# Fitting a minibinder to the ribonuclease P protein

How do you grip a surface crowded with positive charge? The ribonuclease P protein component from Bacillota presents lysines and arginines among aromatic rings and exposed backbone, and a binder must accommodate them all. Every structure and outcome here is computed, and only experiments could confirm them.

The target sequence: MKRSFRLRKNDEFQRVYRRGIPAYDRDFKIIGFRNHLGHNRYGFSLSKKFGKAHERNRTKRRLREIVRAHEQTFPQSFDYVILPKPSAKTCTFQQLEQSLLHCLAQWKKRMETKTKRSETPTQRNMPSSQTKAENNTTESTANAAFHAVADSVVKESHLL

The starting binder, 63 residues long: HLTPDERFRRDMARAIRAFQRYLREEGARASAEEIREPYQYLIGHLSWILYDYENADDELDID

Here is the predicted structure of the unmutated complex.
């Protein structure tokens, strides 16, 4: 991957974290924030607890190859931060590729939805901060539904 | 400045409310099969909120 296509500085990563549109998948989080460069930049962020140094470096190499091979699939003029979970260590290359592209598809969908509704390019979550008043209004009627969904979600979260 | 616990609770609640909003709006006319993808997205999202909480104090290896 060309040096000009890499996020390098901590403040560049922090800007994407704070202001980017996130999307989530079993193995990945992708956060993207529009730039004005006419091309994409890519950064990879792994917790030190992800694994040993050689495991982290191997994962970064594999992800760089996937991004390079599929660059045309990424919407242009964005800074992307790609975060793998430890589950990525046990993926074959094909599994890793499929998972990353699936997460990118979710990110594109969220980017398109955000653009149609958009006033503020913020939060990692779908627009919960923008709906605070609605949440208050529906909170009493949703309490039973909330608990049922939360219980179901907790049981399912261990499968991802 | 939210504590990690406060952030976790806030982010979980926001993710669930966003899915409830989907069910009221786009999902109101959706078949069970059409809801599967938004549901799986919610599962992935909540899993990430938990992962971030568990690793809130971890050092990051950035490219």
């Amino acid at each position: 991957m060309k040096r000009s296509f890499r996020l390098r500085k901590n403040d560049e990563f922090q800007r994407v974290y704070r202001r980017g549109i996130p999307a989530y998948d079993r193995d990945f989080k992708i956060i993207g924030f529009r730039n004005h460069l006419g091309h994409n930049r890519y950064g990879f962020s792994l917790s030190k607890k992800f694994g040993k140094a050689h495991e982290r470096n191997r994962t970064k190499r594999r992800l760089r190859e996937i991004v390079r091979a599929h660059e045309q699939t990424f919407p242009q003029s964005f800074d992307y931060v790609i975060l793998p979970k430890p589950s990525a260590k046990t993926c074959t290359f094909q599994q890793l590729e499929q998972s990353l592209l699936h997460c990118l598809a979710q990110w594109k969908k969220r980017m398109e939805t955000k653009t149609k509704r958009s006033e503020t390019p913020t939060q990692r979550n779908m627009p919960s901060s923008q709906t605070k008043a609605e949440n208050n209004t529906t909170e009493s009627t949703a309490n039973a539904a909330f608990h049922a969904v939360a219980d179901s979600v907790v049981k399912e979260s261990h499968l991802l | 400045h939210l504590t990690p616990d406060e952030r976790f609770r806030r982010d979980m609640a926001r993710a669930i409310r966003a899915f409830q909003r989907y069910l009221r709006e786009e999902g109101a006319r959706a078949s069970a099969e059409e809801i599967r993808e938004p549901y799986q997205y919610l599962i992935g999202h909540l899993s990430w909120i938990l992962y971030d909480y568990e690793n809130a104090d971890d050092e990051l290896d950035i490219d």

Each replacement is made in the binder, starting from the best design so far.

## 1. Position 47

Ser47, in the binder's second helix, hydrogen-bonds to target Lys85. Would alanine in place of Ser47 improve predicted binding?

No, it is a setback. Alanine only grazes Lys85, and the missing hydroxyl probably explains the loss.

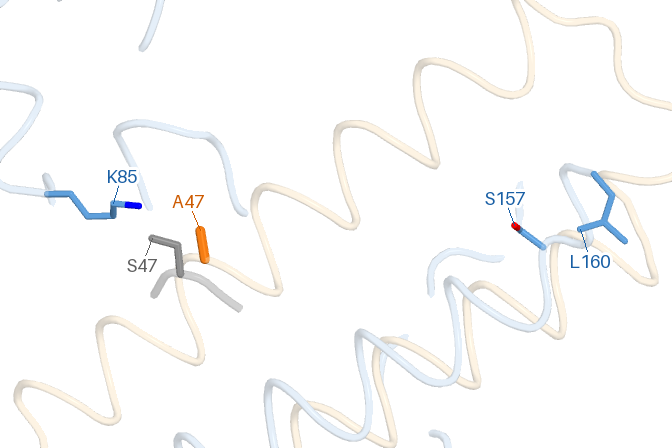
Alanine in place of Ser47 near target Lys85, with the old side chain gray, the new one orange and target residues blue. Only one of the repeated predictions is pictured each time, with dashes for its possible hydrogen bonds; the text goes by what most predictions agree on, which may be fewer bonds.

## 2. Position 60

Leu60, on the binder's strand, brushes target Tyr17 and Ser45 through Lys48. True or false: aspartate in place of Leu60 would outperform the starting design.

False, it is predicted to do far worse, and no reliable binding arrangement emerges. This spot may tolerate charge poorly.

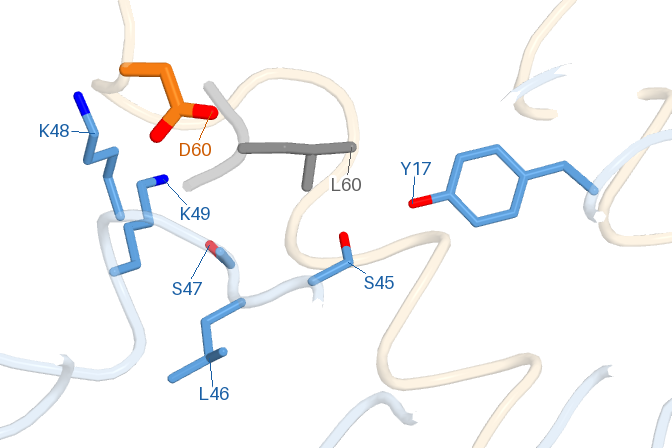
Aspartate in place of Leu60, overlaid on the earlier pose, with target Tyr17 and Ser45 through Lys49.

## 3. Positions 49 and 63

Helical Ile49 makes no lasting target contact, while Asp63 pairs backbones with target Phe44 and forms a salt bridge with Arg64. How do proline in place of Ile49 and glutamate in place of Asp63 affect predicted binding?

Negatively, and by a lot. The binder's placement becomes uncertain. Proline may disrupt the helix, though neither replacement is tested alone.

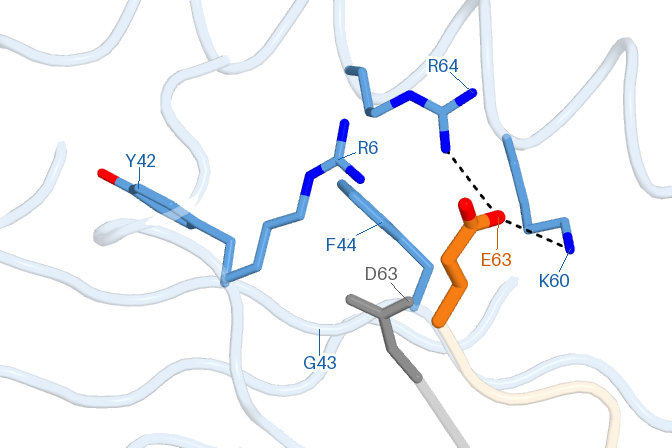
Glutamate in place of Asp63, with target Arg6, Phe44, Lys60 and Arg64.

## 4. Positions 44 and 62

Gly44, in the second helix, skims target Tyr24 and Asp25; Ile62, on the strand, rests against target Asn10, Phe13 and Ser45. What would you expect from aspartate in place of Gly44 and glutamate in place of Ile62?

Probably stronger binding, by this prediction, so both carry forward. Asp44 hydrogen-bonds to the backbone of target Arg26, and Glu62 to target Asn10 and Tyr17. Either set of new bonds could explain the gain.

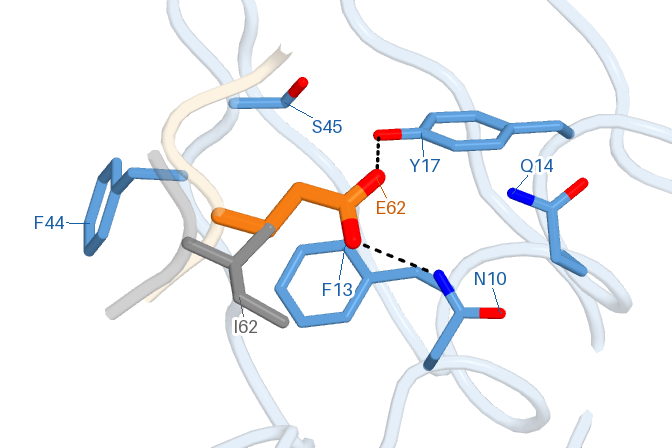
Glutamate in place of Ile62, with target Asn10, Phe13 and Tyr17.

## 5. Position 37

Glu37, in the second helix, hydrogen-bonds to target Gln106 and forms a salt bridge with Lys109. Is tryptophan in place of Glu37 predicted to bind more strongly?

No, it appears to bind far more weakly. Tryptophan finds no steady partner, and binder Tyr41 and His45 lose hydrogen bonds as the pose moves. An uncharged ring seems a poor substitute beside lysine.

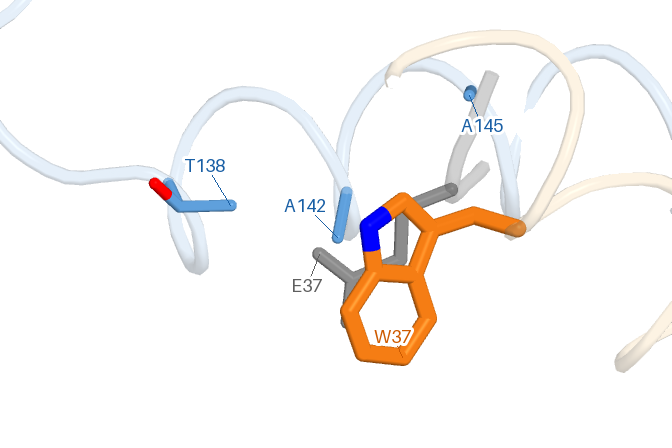
Tryptophan in place of Glu37, the old binder overlaid on the new pose, with target Thr138, Ala142 and Ala145.

## 6. Positions 12 and 60

Met12, in the first helix, touches target Val153, and Leu60 still brushes the target's strand. Would isoleucine in place of Met12 and aspartate in place of Leu60 improve on the best design so far?

No, the predicted setback is large. Ile12 has no stable contact. Asp60 hydrogen-bonds to target Ser45, but binder Asp58 and Glu59 lose hydrogen bonds. Given design 2, the aspartate is the likelier cause.

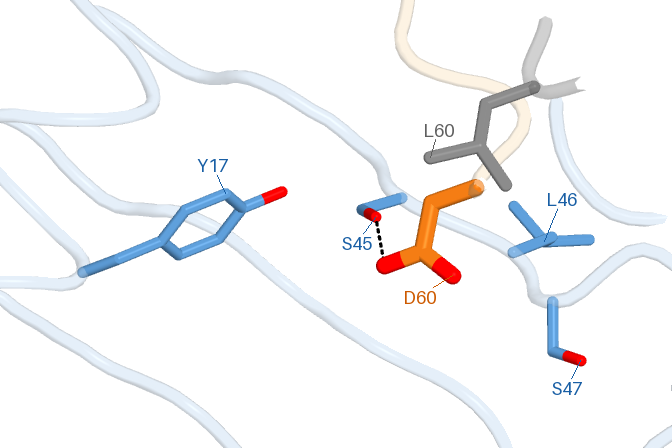
Aspartate in place of Leu60, with target Tyr17, Ser45, Leu46 and Ser47.

## 7. Positions 19 and 48

Phe19, in the first helix, grazes target Phe146. Trp48, in the second, nestles among target Tyr24, Phe28, Lys29 and Leu83 through Lys85, hydrogen-bonding to the backbone of Asp25 and Phe28. True or false: leucine in place of Phe19 and arginine in place of Trp48 would come out ahead.

False, the pair falls far behind in prediction, with no dependable pose. Losing the well-enclosed ring probably matters most.

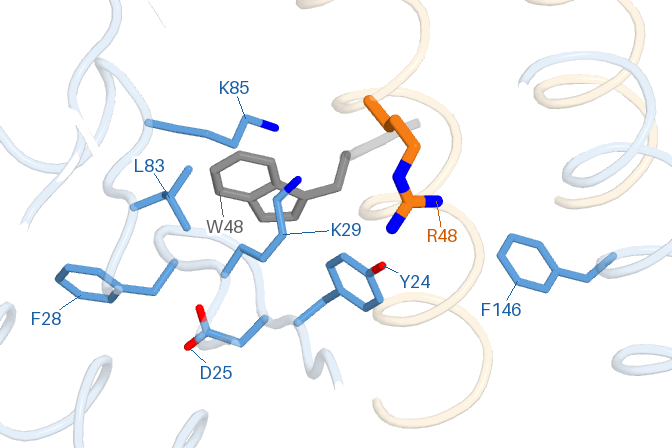
Arginine in place of Trp48, overlaid on the earlier pose, with target Tyr24, Phe28, Lys29 and Leu83.

## 8. Position 61

Asp61, on the strand, pairs backbones with target Leu46 and forms salt bridges with Arg56 and Lys60. What is the predicted effect of glutamine in place of Asp61?

Negative. The backbone pairing survives but the salt bridges vanish, suggesting that the charge matters.

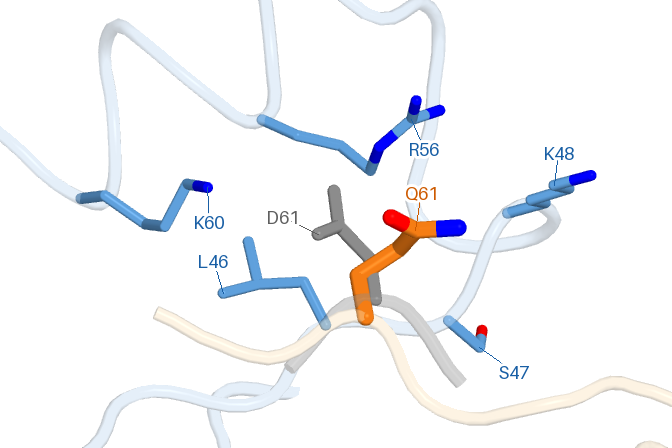
Glutamine in place of Asp61, with target Leu46, Arg56 and Lys60.

## 9. Positions 20 and 55

Gln20, in the first helix, has no regular partner, and Asn55, in the second, skims target Lys49. What might alanine in place of Gln20 and threonine in place of Asn55 do?

They are predicted to strengthen binding, and both are kept. Ala20 meets target Phe146 and Thr55 settles against target Ser47. A closer fit at either spot may be responsible.

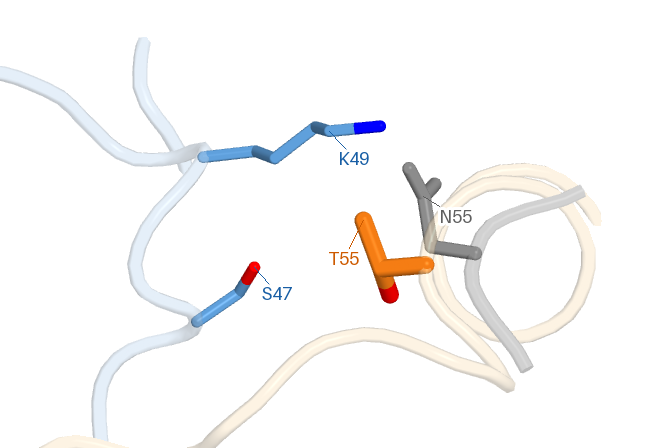
Threonine in place of Asn55, with target Ser47 and Lys49.

## 10. Position 58

Asp58, in the loop before the strand, hydrogen-bonds to target Ser47 and forms a salt bridge with Lys49. Is tyrosine in place of Asp58 predicted to bind more strongly?

No, much more weakly. The ring lies against target Tyr17 and Leu83 instead, and binder Glu59 loses its bonds to target Lys48. The small acid probably holds this loop in position.

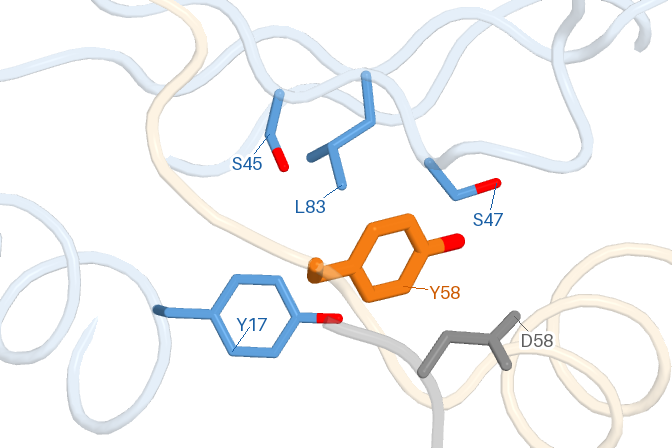
Tyrosine in place of Asp58, the old binder overlaid on the new pose, with target Tyr17, Ser47 and Leu83.

## 11. Positions 37 and 41

Glu37 engages target Gln106 and Lys109, while Tyr41, a turn along the helix, leans on target Tyr24 and Gln106. Would asparagine in place of Glu37 and aspartate in place of Tyr41 be an improvement?

No, a large predicted setback. Asn37 loses steady contact and Asp41 scarcely reaches Gln106. Both may be too short.

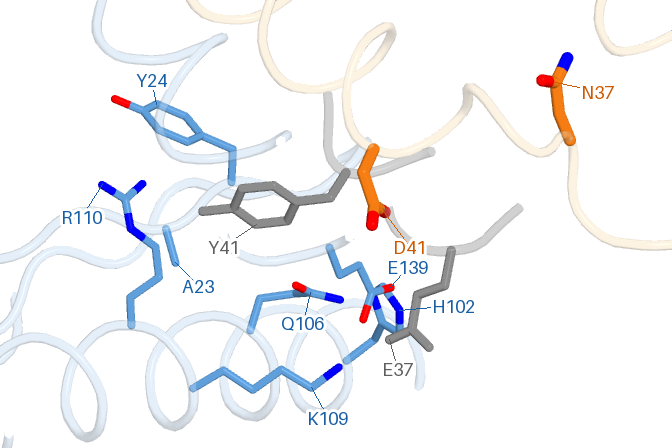
Asparagine in place of Glu37 and aspartate in place of Tyr41, with target Tyr24, Gln106 and Lys109.

## 12. Positions 41 and 61

Tyr41 still contacts target Tyr24 and Gln106, and Asp61 bridges target Arg56 and Lys60. True or false: histidine in place of Tyr41 and leucine in place of Asp61 would do better.

False, predicted binding is far worse. His41 makes only slight contact, and Leu61 keeps the backbone pairing without the salt bridges. Both losses may contribute.

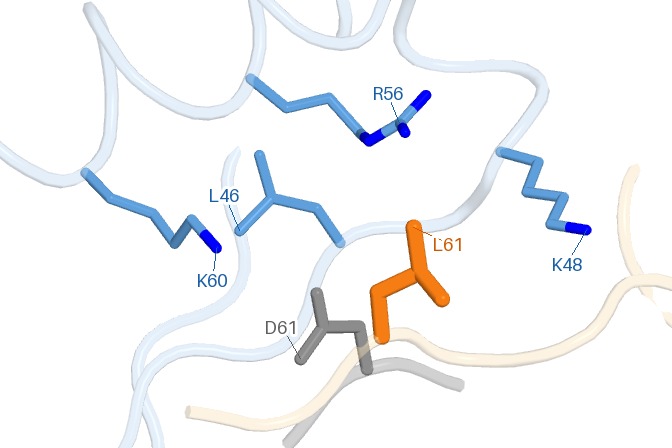
Leucine in place of Asp61, with target Leu46, Lys48, Arg56 and Lys60.

## 13. Positions 18 and 60

Ala18, in the first helix, has no consistent target contact; Leu60 now rests on target Tyr17. What is the predicted effect of phenylalanine in place of Ala18 and tryptophan in place of Leu60?

Negative. Phe18 finds no partner, and Trp60 lies along target Ser45 through Ser47 instead of Tyr17. It may be too bulky, though the two effects cannot be separated.

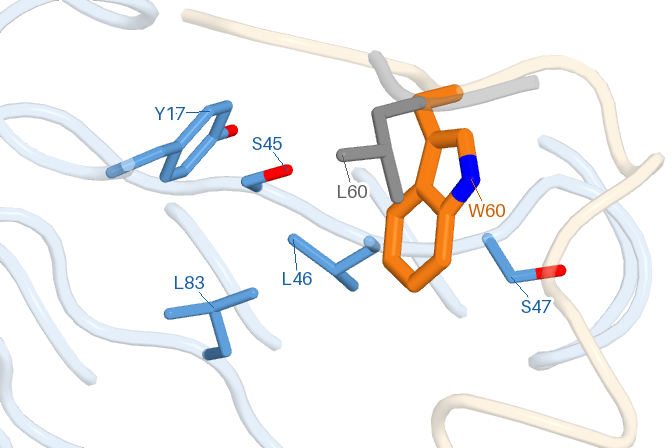
Tryptophan in place of Leu60, with target Tyr17, Ser45, Leu46 and Ser47.

## 14. Position 41

Tyr41 sits against target Tyr24 and Gln106. What would you expect phenylalanine in place of Tyr41 to do, if anything?

The prediction is much weaker binding. The ring keeps Tyr24 but leaves Gln106, and binder Glu37 and Asp44 lose hydrogen bonds. Tyrosine's hydroxyl may help seat the helix.

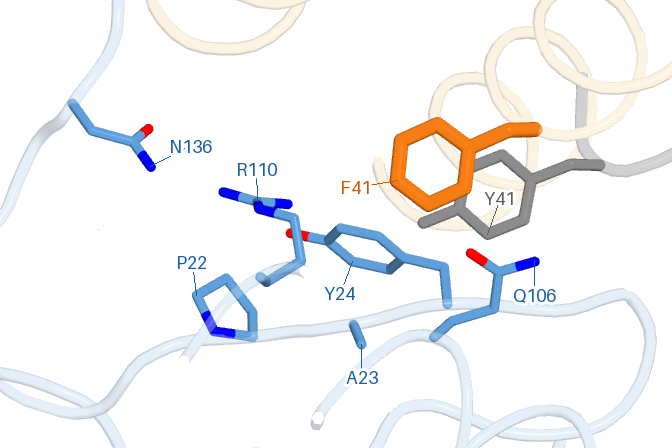
Phenylalanine in place of Tyr41, with target Tyr24, Gln106 and Arg110.

## 15. Position 38

Pro38, in the second helix, makes no sustained target contact. Is glutamate in place of Pro38 predicted to bind more strongly?

Yes, it appears so, and this becomes the best design so far. Glu38 forms salt bridges with target Lys109 and Arg110, which seem to outweigh binder Glu37's lost hydrogen bond to target Gln106.

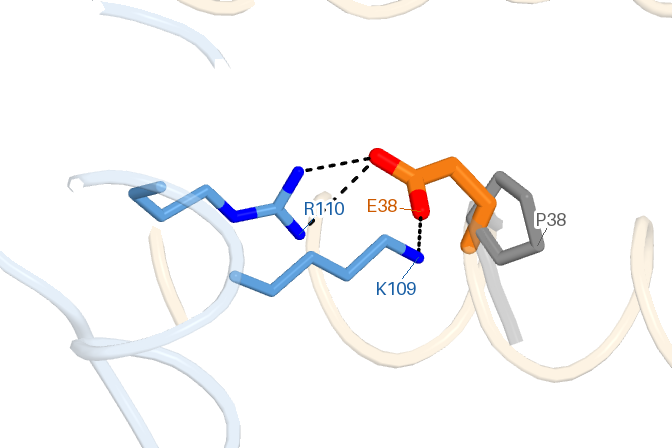
Glutamate in place of Pro38, with target Lys109 and Arg110.

## 16. Position 59

Glu59, in the loop, meets target Lys48 through both backbone pairing and a salt bridge. Would isoleucine in place of Glu59 improve predicted binding?

No, it is a lateral change, so glutamate stays. Isoleucine keeps the backbone bond and lies against Lys48, suggesting that this salt bridge is dispensable.

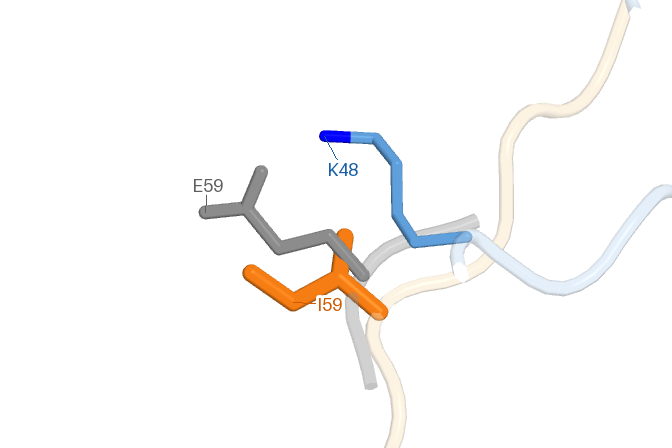
Isoleucine in place of Glu59, with target Lys48.

## 17. Position 55

Thr55 rests against target Ser47. True or false: serine in place of Thr55 would outperform the best design so far.

False, the two roughly tie in prediction, and threonine remains. Serine only brushes target Ser47 and Lys49, while the binder's first helix gains contacts. The methyl group seems to matter little overall.

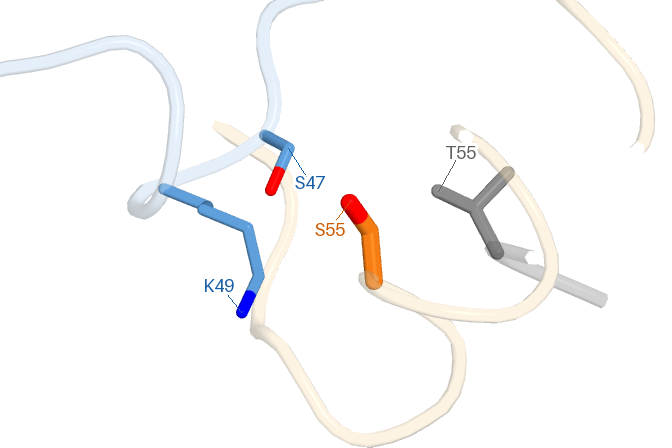
Serine in place of Thr55, with target Ser47 and Lys49.

## 18. Positions 14 and 48

Arg14, in the first helix, has no steady partner, while Trp48 fills the pocket around target Tyr24, Phe28 and Leu83. What is the predicted effect of valine in place of Arg14 and methionine in place of Trp48?

Strongly negative, with no trustworthy placement. Methionine, though hydrophobic, lacks tryptophan's breadth and ring NH. That is the likely cause, although valine may contribute.

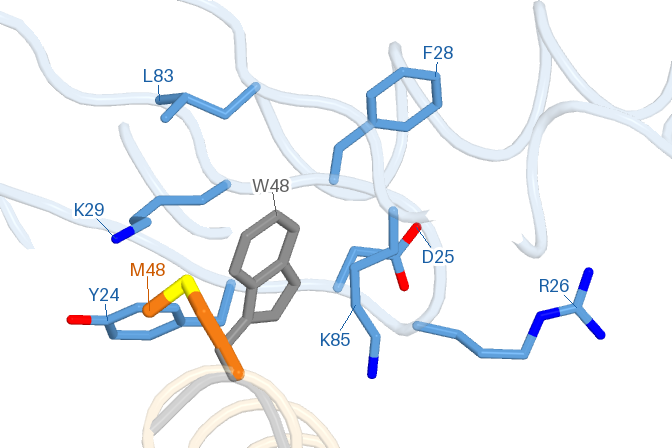
Methionine in place of Trp48, overlaid on the earlier pose, with target Tyr24, Phe28, Lys29 and Leu83.

## What the target wants

Design 15 is the best overall, predicted to bind far better than the start. It carries Ala20, Glu38, Asp44, Thr55 and Glu62.

Its sequence: HLTPDERFRRDMARAIRAFARYLREEGARASAEEIREEYQYLIDHLSWILYDYETADDELDED

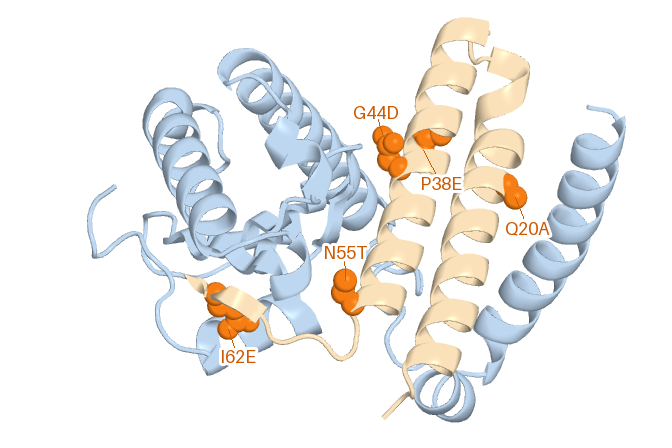
The final complex, with the target pale blue, the binder pale orange and side chains that differ from the start as orange spheres.

The predictions favor a helix and an acidic tail. On the binder's helix, they favor Trp48 in its pocket, the hydroxyls of Tyr41 and Ser47, and glutamates at 37 and 38, near the target's Lys109 and Arg110. The tail pairs backbones with the target's strand, with Asp58, Asp61 and Asp63 meeting basic side chains and a moderately sized hydrophobe at 60. Asp44 and Glu62, favored as a pair, add hydrogen bonds, while positions 55 and 59 allow some latitude.

The predictions argue against aspartate at 60, bulky rings at 37 or 58, removing the charge at 61 and, less directly, losing Trp48 or putting proline at 49. Even on this basic surface, an acid's predicted value depends on where it sits.